The target was the bacterial phosphatase NudJ, an enzyme of the Nudix hydrolase family. Its binding site combined helices and loops near the C-terminus with neighboring strands, and offered a mixture of charged side chains, exposed backbone and hydrophobic patches.

Target sequence: MAKREYPDCPRVGVGAVVVKEGRILLVQRAAEPNRGLWAIPGGSLELGETLKEGAEREVLEETGIVVNARHPVYAFDFFEKDREGKIRFHFVIVDLLADYVRGDLKAADDALDVRWLSPADLETVDLSASTAGILRHIKFHG

Starting 82-residue minibinder: SEIAEEIRREADEELDRLGPELSPDILFNLRRILRRAGTLSAESVRRQGRSFIRFHRGELSPELFDRVERLLRLKVEFAASR

A model of the two together, with the target as the first chain:
């Protein structure tokens, strides 16, 4: 299993922006970084996967939802140093648009909760900063 | 409490001074956290502040980073003091 904390190289992460009937698909994260915060579904890209394949896999694993990934719409650096100055997390994250295909929500082992949230609902939940940024970018906010 | 109100006023004044120096994206994220700090637990404010720093640190000069981090700490103190 690839090491998420204190890696020996930057890791690639993928995320999926999935909107259906005016609601965005979000998960409440179970693990660091951003444990307890709501974010678009996503995770580490695996060796041999394309960005699209990784995004589709992560959505299915975390939420039970089948999607077709389209194109990247946002990319950013994400990293954190610990108190000793060592790199604890280092990701380059690529977020893709994705279309809902089918499925009903089922929270996976690595998510505390999953929901379809309207813009009004988003005013009541704690978002990761990157998710709040992408919501502003796509004008999906209350 | 009088202490909580002073913390709130200090944070609001600093946000007003900072706002013009921050990009629209940074200011949007910062305001989202600060707007809700009056109703959030200190832990919730702290979590969102850490997420903010992880995402935006590379876009802030060292001076702006110090000021933003101080502002986030004031809001944690406000949430804790309610």
């Amino acid at each position: 299993m690839a090491k998420r904390e204190y890696p020996d190289c930057p890791r690639v992460g993928v995320g999926a922006v999935v909107v259906k009937e005016g609601r965005i698909l979000l998960v409440q994260r179970a693990a660091e970084p951003n444990r307890g915060l709501w974010a678009i579904p996503g995770g580490s890209l695996e060796l041999g996967e394309t960005l699209k394949e990784g995004a589709e896999r992560e959505v299915l694993e975390e939420t039970g939802i089948v999607v077709n990934a389209r194109h990247p719409v946002y990319a950013f650096d994400f990293f954190e140093k610990d108190r000793e100055g060592k790199i604890r997390f280092h990701f380059v994250i690529v977020d893709l648009l994705a279309d809902y295909v089918r499925g009903d929500l089922k929270a996976a082992d690595d998510a505390l909760d999953v929901r379809w949230l309207s813009p009004a609902d988003l005013e009541t939940v704690d978002l990761s900063a990157s998710t709040a940024g992408i919501l502003r970018h796509i004008k999906f906010h209350g | 409490s009088e202490i909580a109100e002073e913390i709130r006023r200090e944070a609001d004044e600093e946000l007003d001074r900072l706002g013009p120096e921050l990009s629209p994206d940074i200011l949007f994220n910062l305001r989202r956290i600060l707007r809700r700090a009056g109703t959030l637990s200190a832990e919730s404010v702290r979590r969102q502040g850490r997420s903010f720093i992880r995402f935006h640190r590379g876009e802030l000069s060292p001076e702006l980073f110090d000021r933003v981090e101080r502002l986030l700490r004031l809001k944690v103190e406000f949430a804790a003091s309610r």

All structures and all gains or losses in binding described here came from computation, with no measurement to confirm them. The binder approached the target with its second and third helices. Each variant was compared with the parent sequence, meaning the best design up to that point, and mutations always refer to the binder.

L40S, in the loop between those helices, was strongly favored by the calculation. Leucine had only grazed target Asp126, whereas serine formed a hydrogen bond with it. A small hydroxyl group is a natural partner for a carboxylate, which probably explains the gain. Binder Asn29 and Gln48 also picked up packing against target Ala129 and Leu37, respectively. This variant became the parent sequence.

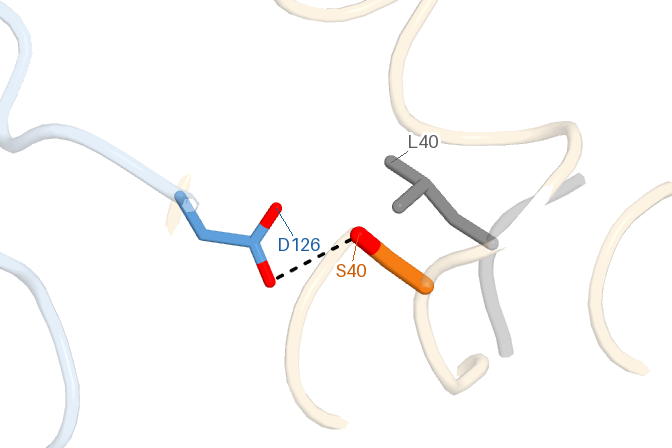
L40S is shown beside target Asp126, with the old side chain in gray, the new one in orange and target residues in blue. Here and below, any dashes link polar atoms that lie close in one sampled model; only those that persist from model to model count as bonds in the text.

R54N, in helix 3, was expected to enhance affinity and was carried forward. Arginine had formed a salt bridge with target Glu80 and a hydrogen bond with target Asn34. Asparagine gave up both, but hydrogen-bonded to Glu80 and still packed against it and target Phe78. These contacts alone did not explain the improvement, although a shorter, neutral side chain may have been easier to accommodate.

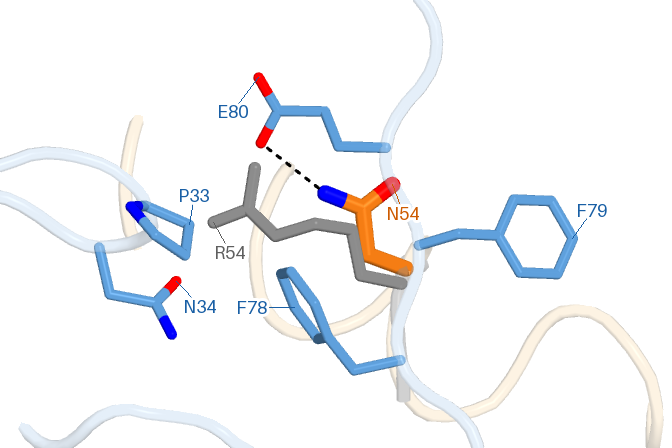
R54N is shown with target Asn34, Phe78 and Glu80.

Predicted affinity was lower for S40G+R47L+F52L. Glycine removed the loop's hydrogen bond to target Asp126, and Leu47 kept its packing on target Leu37 but could not replace arginine's salt bridge to target Glu32. Position 52 remained marginal to the interface, while binder Arg32 and Arg36 lost some polar contacts. The missing serine hydroxyl was a plausible contributor, but its effect could not be separated from the rest.

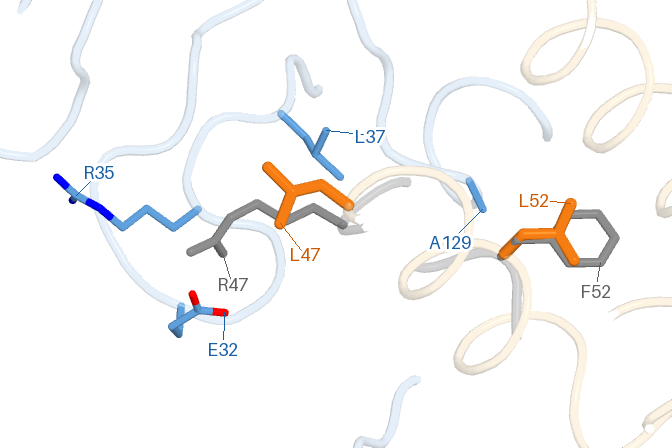
R47L and F52L are shown with target Glu32, Leu37 and Ala129.

N29M, in helix 2, left predicted affinity essentially unchanged, and the parent sequence was retained. Asparagine had hydrogen-bonded to the backbone of target Ala129, whereas methionine packed against target Ala132. The new nonpolar contact may have offset the lost polar one.

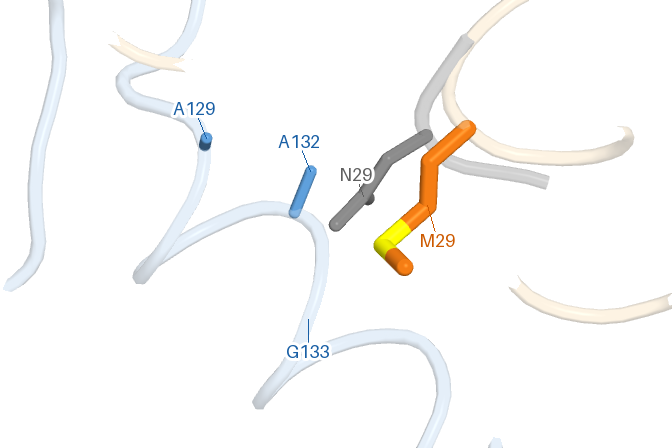
N29M is shown with target Ala129 and Ala132.

The calculation disfavored R32M, one turn along the same helix. Arginine had hydrogen-bonded to the backbone of target Leu122, formed a salt bridge with Glu123 and packed on Leu127. Methionine offered only packing, against Leu127 and Ala132. Binder Arg35 gained backbone hydrogen bonds, but binder Asn29, Arg36 and Gln48 lost hydrogen bonds, so the cost may have reflected a wider rearrangement around a now nonpolar position.

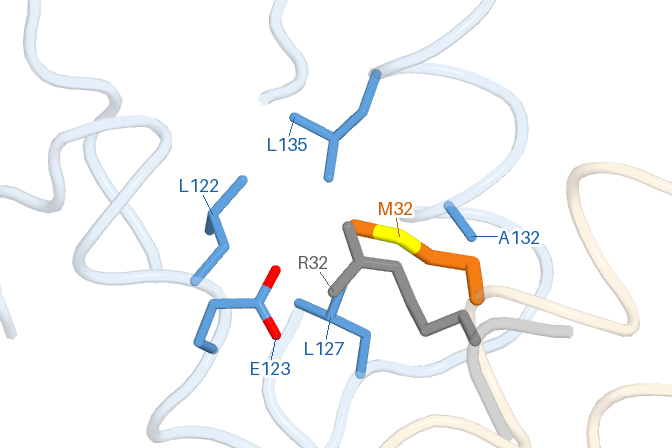
R32M is shown with target Leu122, Glu123, Leu127 and Ala132.

R32V+R47K+R50E was expected to reduce affinity. Valine packed only on target Ala132, and binder Arg35 lost its salt bridge to target Glu123. Lys47 preserved the contacts with target Glu32 and Leu37, while Glu50 lost arginine's faint contact with target Glu80. Removing positive charge and adding negative charge near an acidic surface could have been costly, though no single mutation could be blamed.

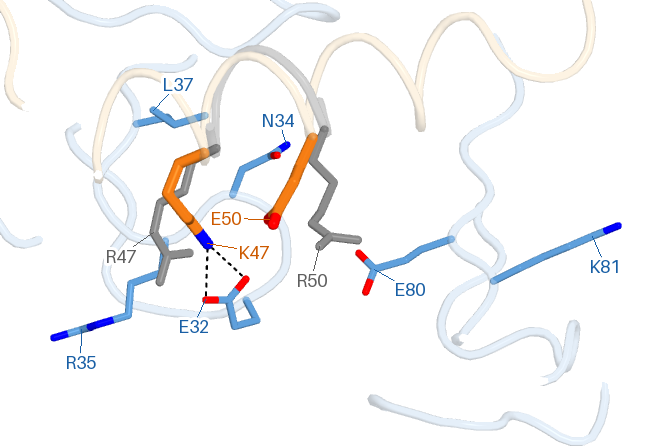
R47K and R50E are shown with target Glu32, Leu37 and Glu80.

For R36I+N54K+F55W, predicted affinity was far lower, and the binder could not be placed reliably on the target. In the parent sequence, Arg36 had hydrogen-bonded to the backbone of target residues 123 to 125 and paired with Asp126, a role that isoleucine cannot fill. Asn54 had bonded to target Glu80, and Phe55 had rested against target Phe76, Ala129 and Ser130, where tryptophan might have been too bulky. Any of these changes could have contributed.

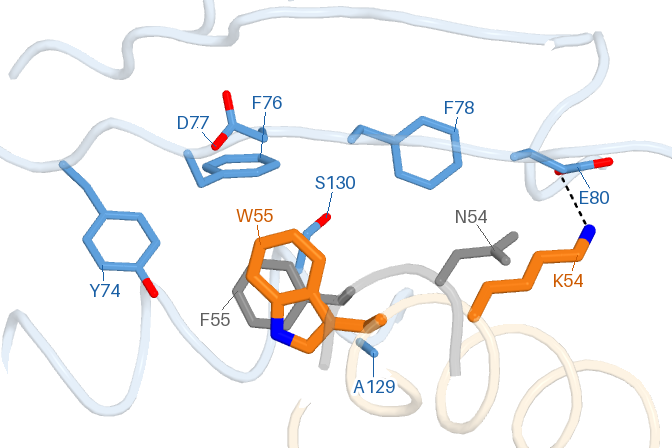
F55W and N54K are shown with target Phe76, Glu80, Ala129 and Ser130.

R35W+S44N+F52M was neither favored nor disfavored by the calculation and was not kept. Trp35 exchanged a salt bridge with target Glu123 for a hydrogen bond to its backbone, and binder Arg32 also lost its pairing with that glutamate. Asn44 maintained serine's hydrogen bond to target Asp126, and Met52 stayed peripheral. The Glu123 salt bridges therefore appeared dispensable in this combination.

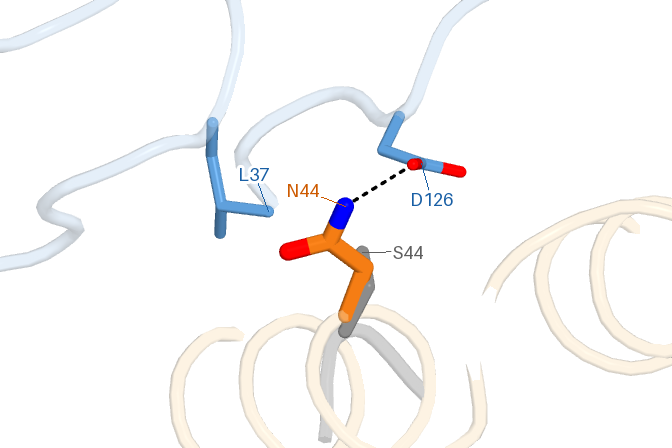
S44N is shown with target Leu37 and Asp126.

Predicted affinity was higher with P24E+Q48M+H56Y, which became the new parent sequence. In helix 2, glutamate turned proline's glancing contact with target Arg136 into a salt bridge. In helix 3, Met48 gave up glutamine's hydrogen bond to target Asp126 but kept packing against it and Leu37, a hydrophobic neighbor suited to methionine. Neither histidine nor tyrosine at position 56 made a lasting target contact. Binder Arg47 also gained a hydrogen bond to the backbone of target Arg35. The gain belonged to the set as a whole.

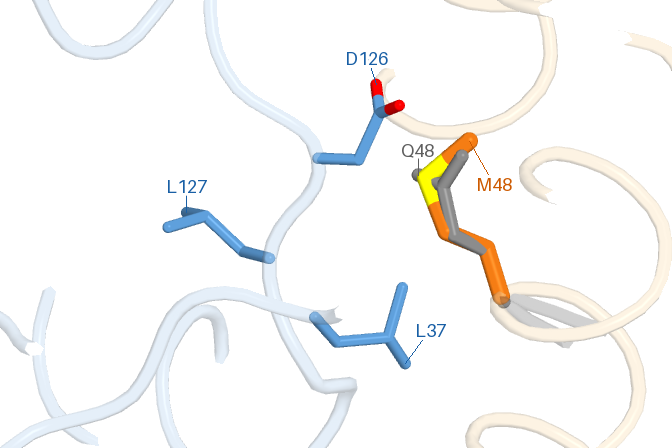
Q48M is shown with target Leu37 and Asp126.

R32Q made little difference to predicted affinity and was set aside. Glutamine packed on target Ala132 and lost arginine's contacts with Leu122, Glu123, Val125 and Leu127, while binder Asn54 regained packing on target Phe78. The contacts did not explain why this was tolerated when methionine was not. Glutamine's polarity may have helped, or the newer parent sequence may have been more forgiving.

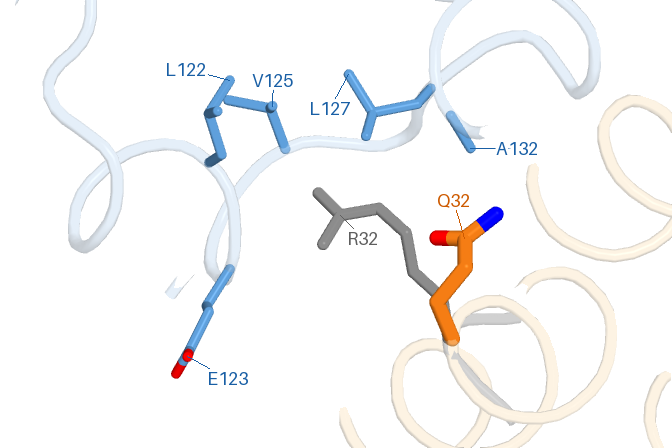
R32Q is shown with target Leu122, Glu123, Val125, Leu127 and Ala132.

R47K on its own was expected to leave affinity about the same and was not adopted. Lysine kept the hydrogen bond to the backbone of target Arg35 and the packing on Leu37. It lost the salt bridge to target Glu32, but also avoided a close approach to the positive charge of target Arg35, and these effects may have canceled.

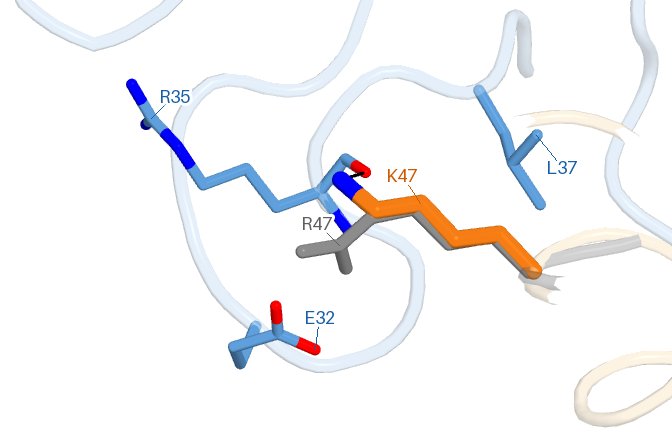
R47K is shown with target Glu32, Arg35 and Leu37.

F28M+R50Y+F55E was disfavored by the calculation. Met28 still packed on target Arg136 but no longer on His141, and Tyr50 made no persistent contact. Glu55 remained against target Ala129 and Ser130 but lost Phe76. Replacing an aromatic ring with a carboxylate in this largely nonpolar patch was a likely liability, although it was not tested alone.

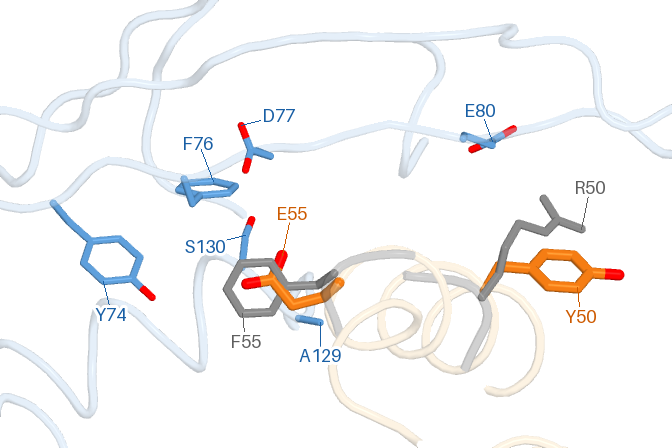
F55E and R50Y are shown with target Phe76, Glu80, Ala129 and Ser130.

S51Q, in helix 3, lowered predicted affinity. Serine had linked two parts of the target through hydrogen bonds to Asn34 and the backbone of Ala129. Glutamine made neither, packing instead on Phe78 and Ala129, and binder Arg47 and Asn54 lost hydrogen bonds too. The longer side chain probably fit poorly where a compact hydroxyl could reach both partners.

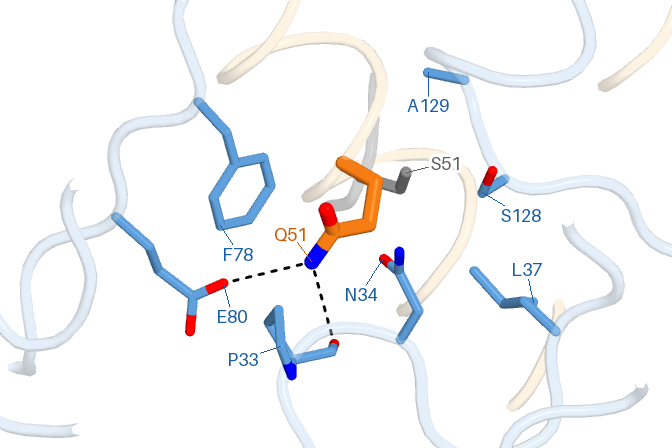
S51Q is shown with target Asn34, Phe78 and Ala129.

The calculation was indifferent to R50N, so the parent sequence stood. Arginine had only brushed target Glu80, and asparagine made no stable contact, consistent with a position that contributed little to the interface.

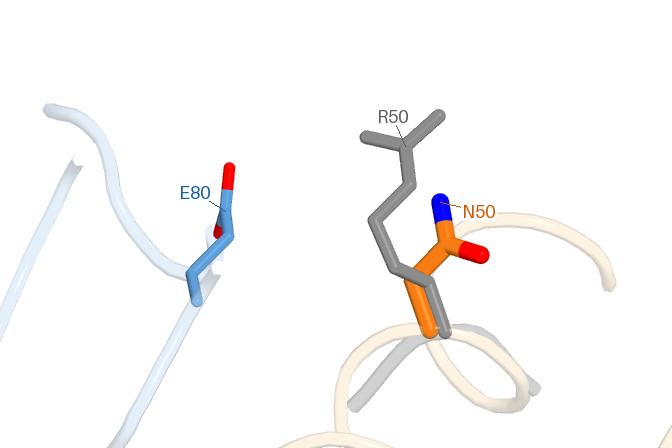
R50N is shown with target Glu80.

With E24I+N54F+F55Y, predicted affinity stayed about level, and the variant was not kept. Ile24 lost the salt bridge to target Arg136, and Phe54 packed on target Glu80 without hydrogen-bonding to it. Tyr55 retained phenylalanine's packing and added a hydrogen bond to target Tyr74. That addition may have balanced the losses, or all three effects may have been small.

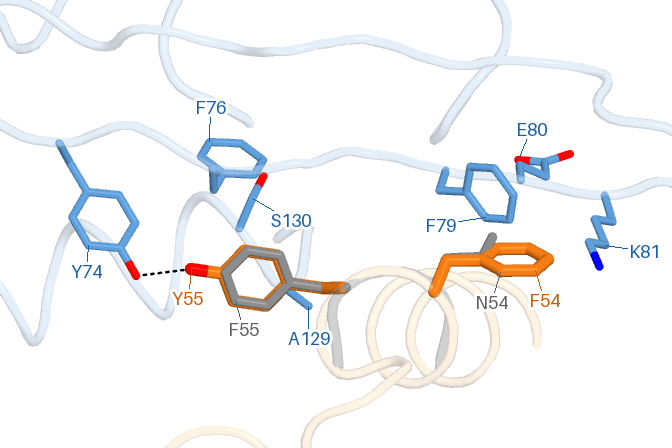
F55Y and N54F are shown with target Tyr74, Phe76 and Glu80.

E24D was not expected to alter affinity appreciably and was not carried forward. The shorter aspartate scarcely reached target Arg136, while binder Phe55 gained packing on target Tyr74. This suggested that the Glu24 salt bridge was not essential, perhaps because binder Asp25 already paired with the same arginine.

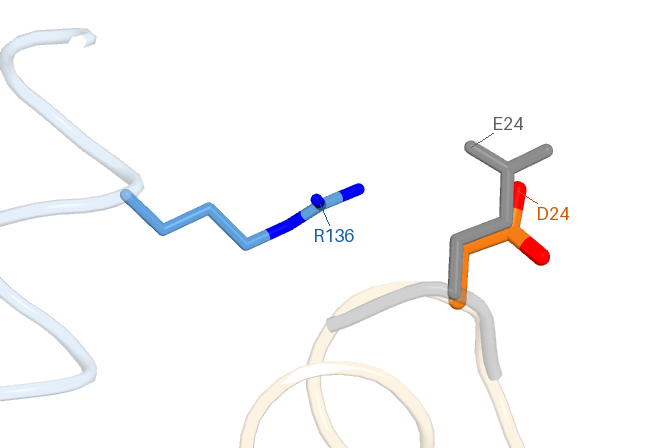
E24D is shown with target Arg136.

R32Y gave a predicted affinity similar to that of the parent sequence, which remained in place. Tyrosine lost the salt bridge to target Glu123 but hydrogen-bonded to the backbone of Leu122, Val125 and Leu127 and still packed on Leu127. Together with the glutamine result, this suggested that a sizable polar side chain could serve here without a positive charge.

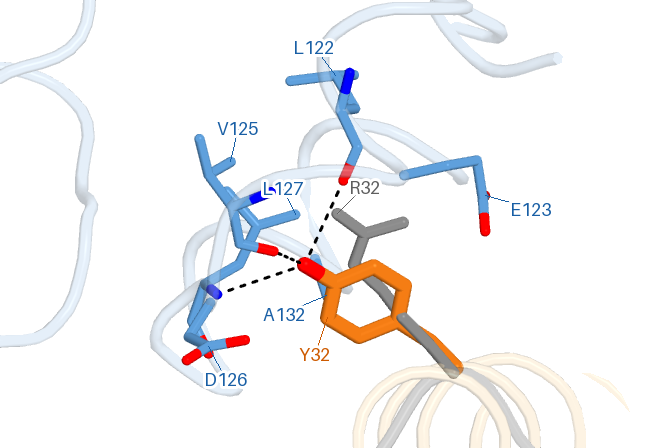
R32Y is shown with target Leu122, Glu123, Val125 and Leu127.

N29H+R32D+S44D was expected to reduce affinity sharply, and no reliable binding arrangement emerged. The mutations replaced Asn29, which had bonded to the backbone of target Ala129, and put aspartates at positions that had faced target Glu123 and Asp126. Charge repulsion was a reasonable explanation, but the individual contributions remained unresolved.

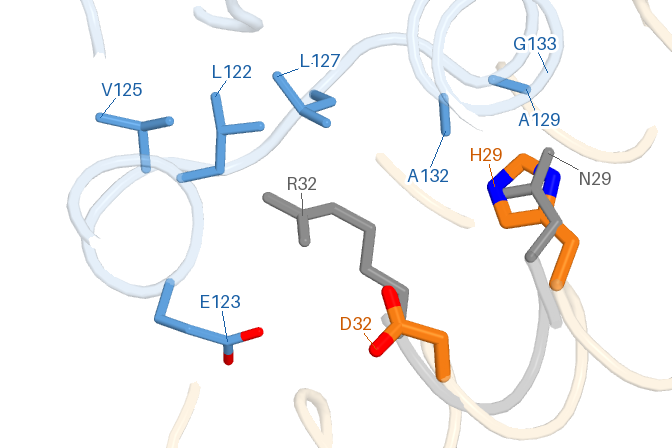
R32D and N29H are shown with target Leu122, Glu123 and Ala129.

N54Q had no clear effect on predicted affinity and was not adopted. Glutamine preserved the hydrogen bond and packing with target Glu80 and also reached Phe78. Either neutral amide seemed to suit this position.

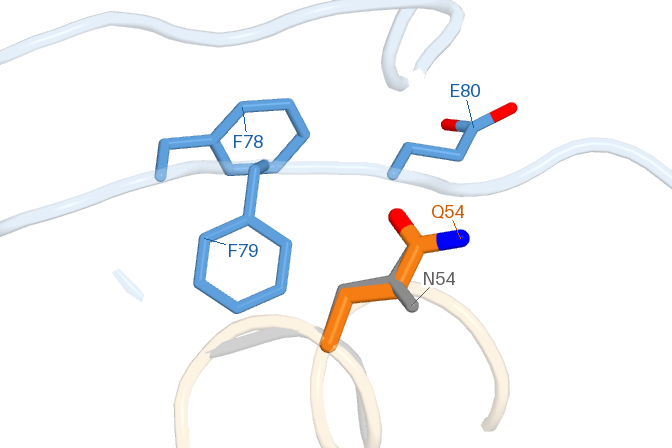
N54Q is shown with target Phe78 and Glu80.

The best design overall carried P24E+L40S+Q48M+R54N+H56Y. Its predicted affinity was much higher than that of the starting design, and its interface was modeled with confidence.

Final sequence: SEIAEEIRREADEELDRLGPELSEDILFNLRRILRRAGTSSAESVRRMGRSFINFYRGELSPELFDRVERLLRLKVEFAASR

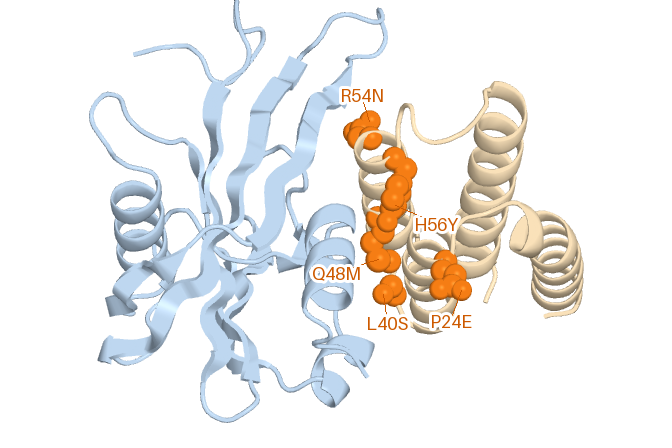
The final complex is shown with the target in pale blue, the binder in pale orange and the side chains that differ from the start as orange spheres.

Overall, the predictions favored a binder that met target Asp126 and the preceding backbone with hydrogen-bond donors, supplied by Arg36, Ser40 and Ser44. The clearest single-mutation lessons were serine rather than leucine at position 40, serine rather than glutamine at 51, and a neutral amide rather than arginine at 54. Position 32 accepted arginine, glutamine or tyrosine, whereas methionine was disfavored. Phenylalanine or tyrosine at 55 covered target Phe76 and Ala129, Met48 and Arg47 lay against target Leu37, and Asp25 and Phe28 engaged target Arg136. Positions 24 and 50 appeared more permissive. With less certainty, because the evidence came from combined mutations, the predictions argued against acidic residues facing target Glu123 or Asp126, against removing the donors at binder positions 36 and 40, and against a charged or oversized side chain at 55.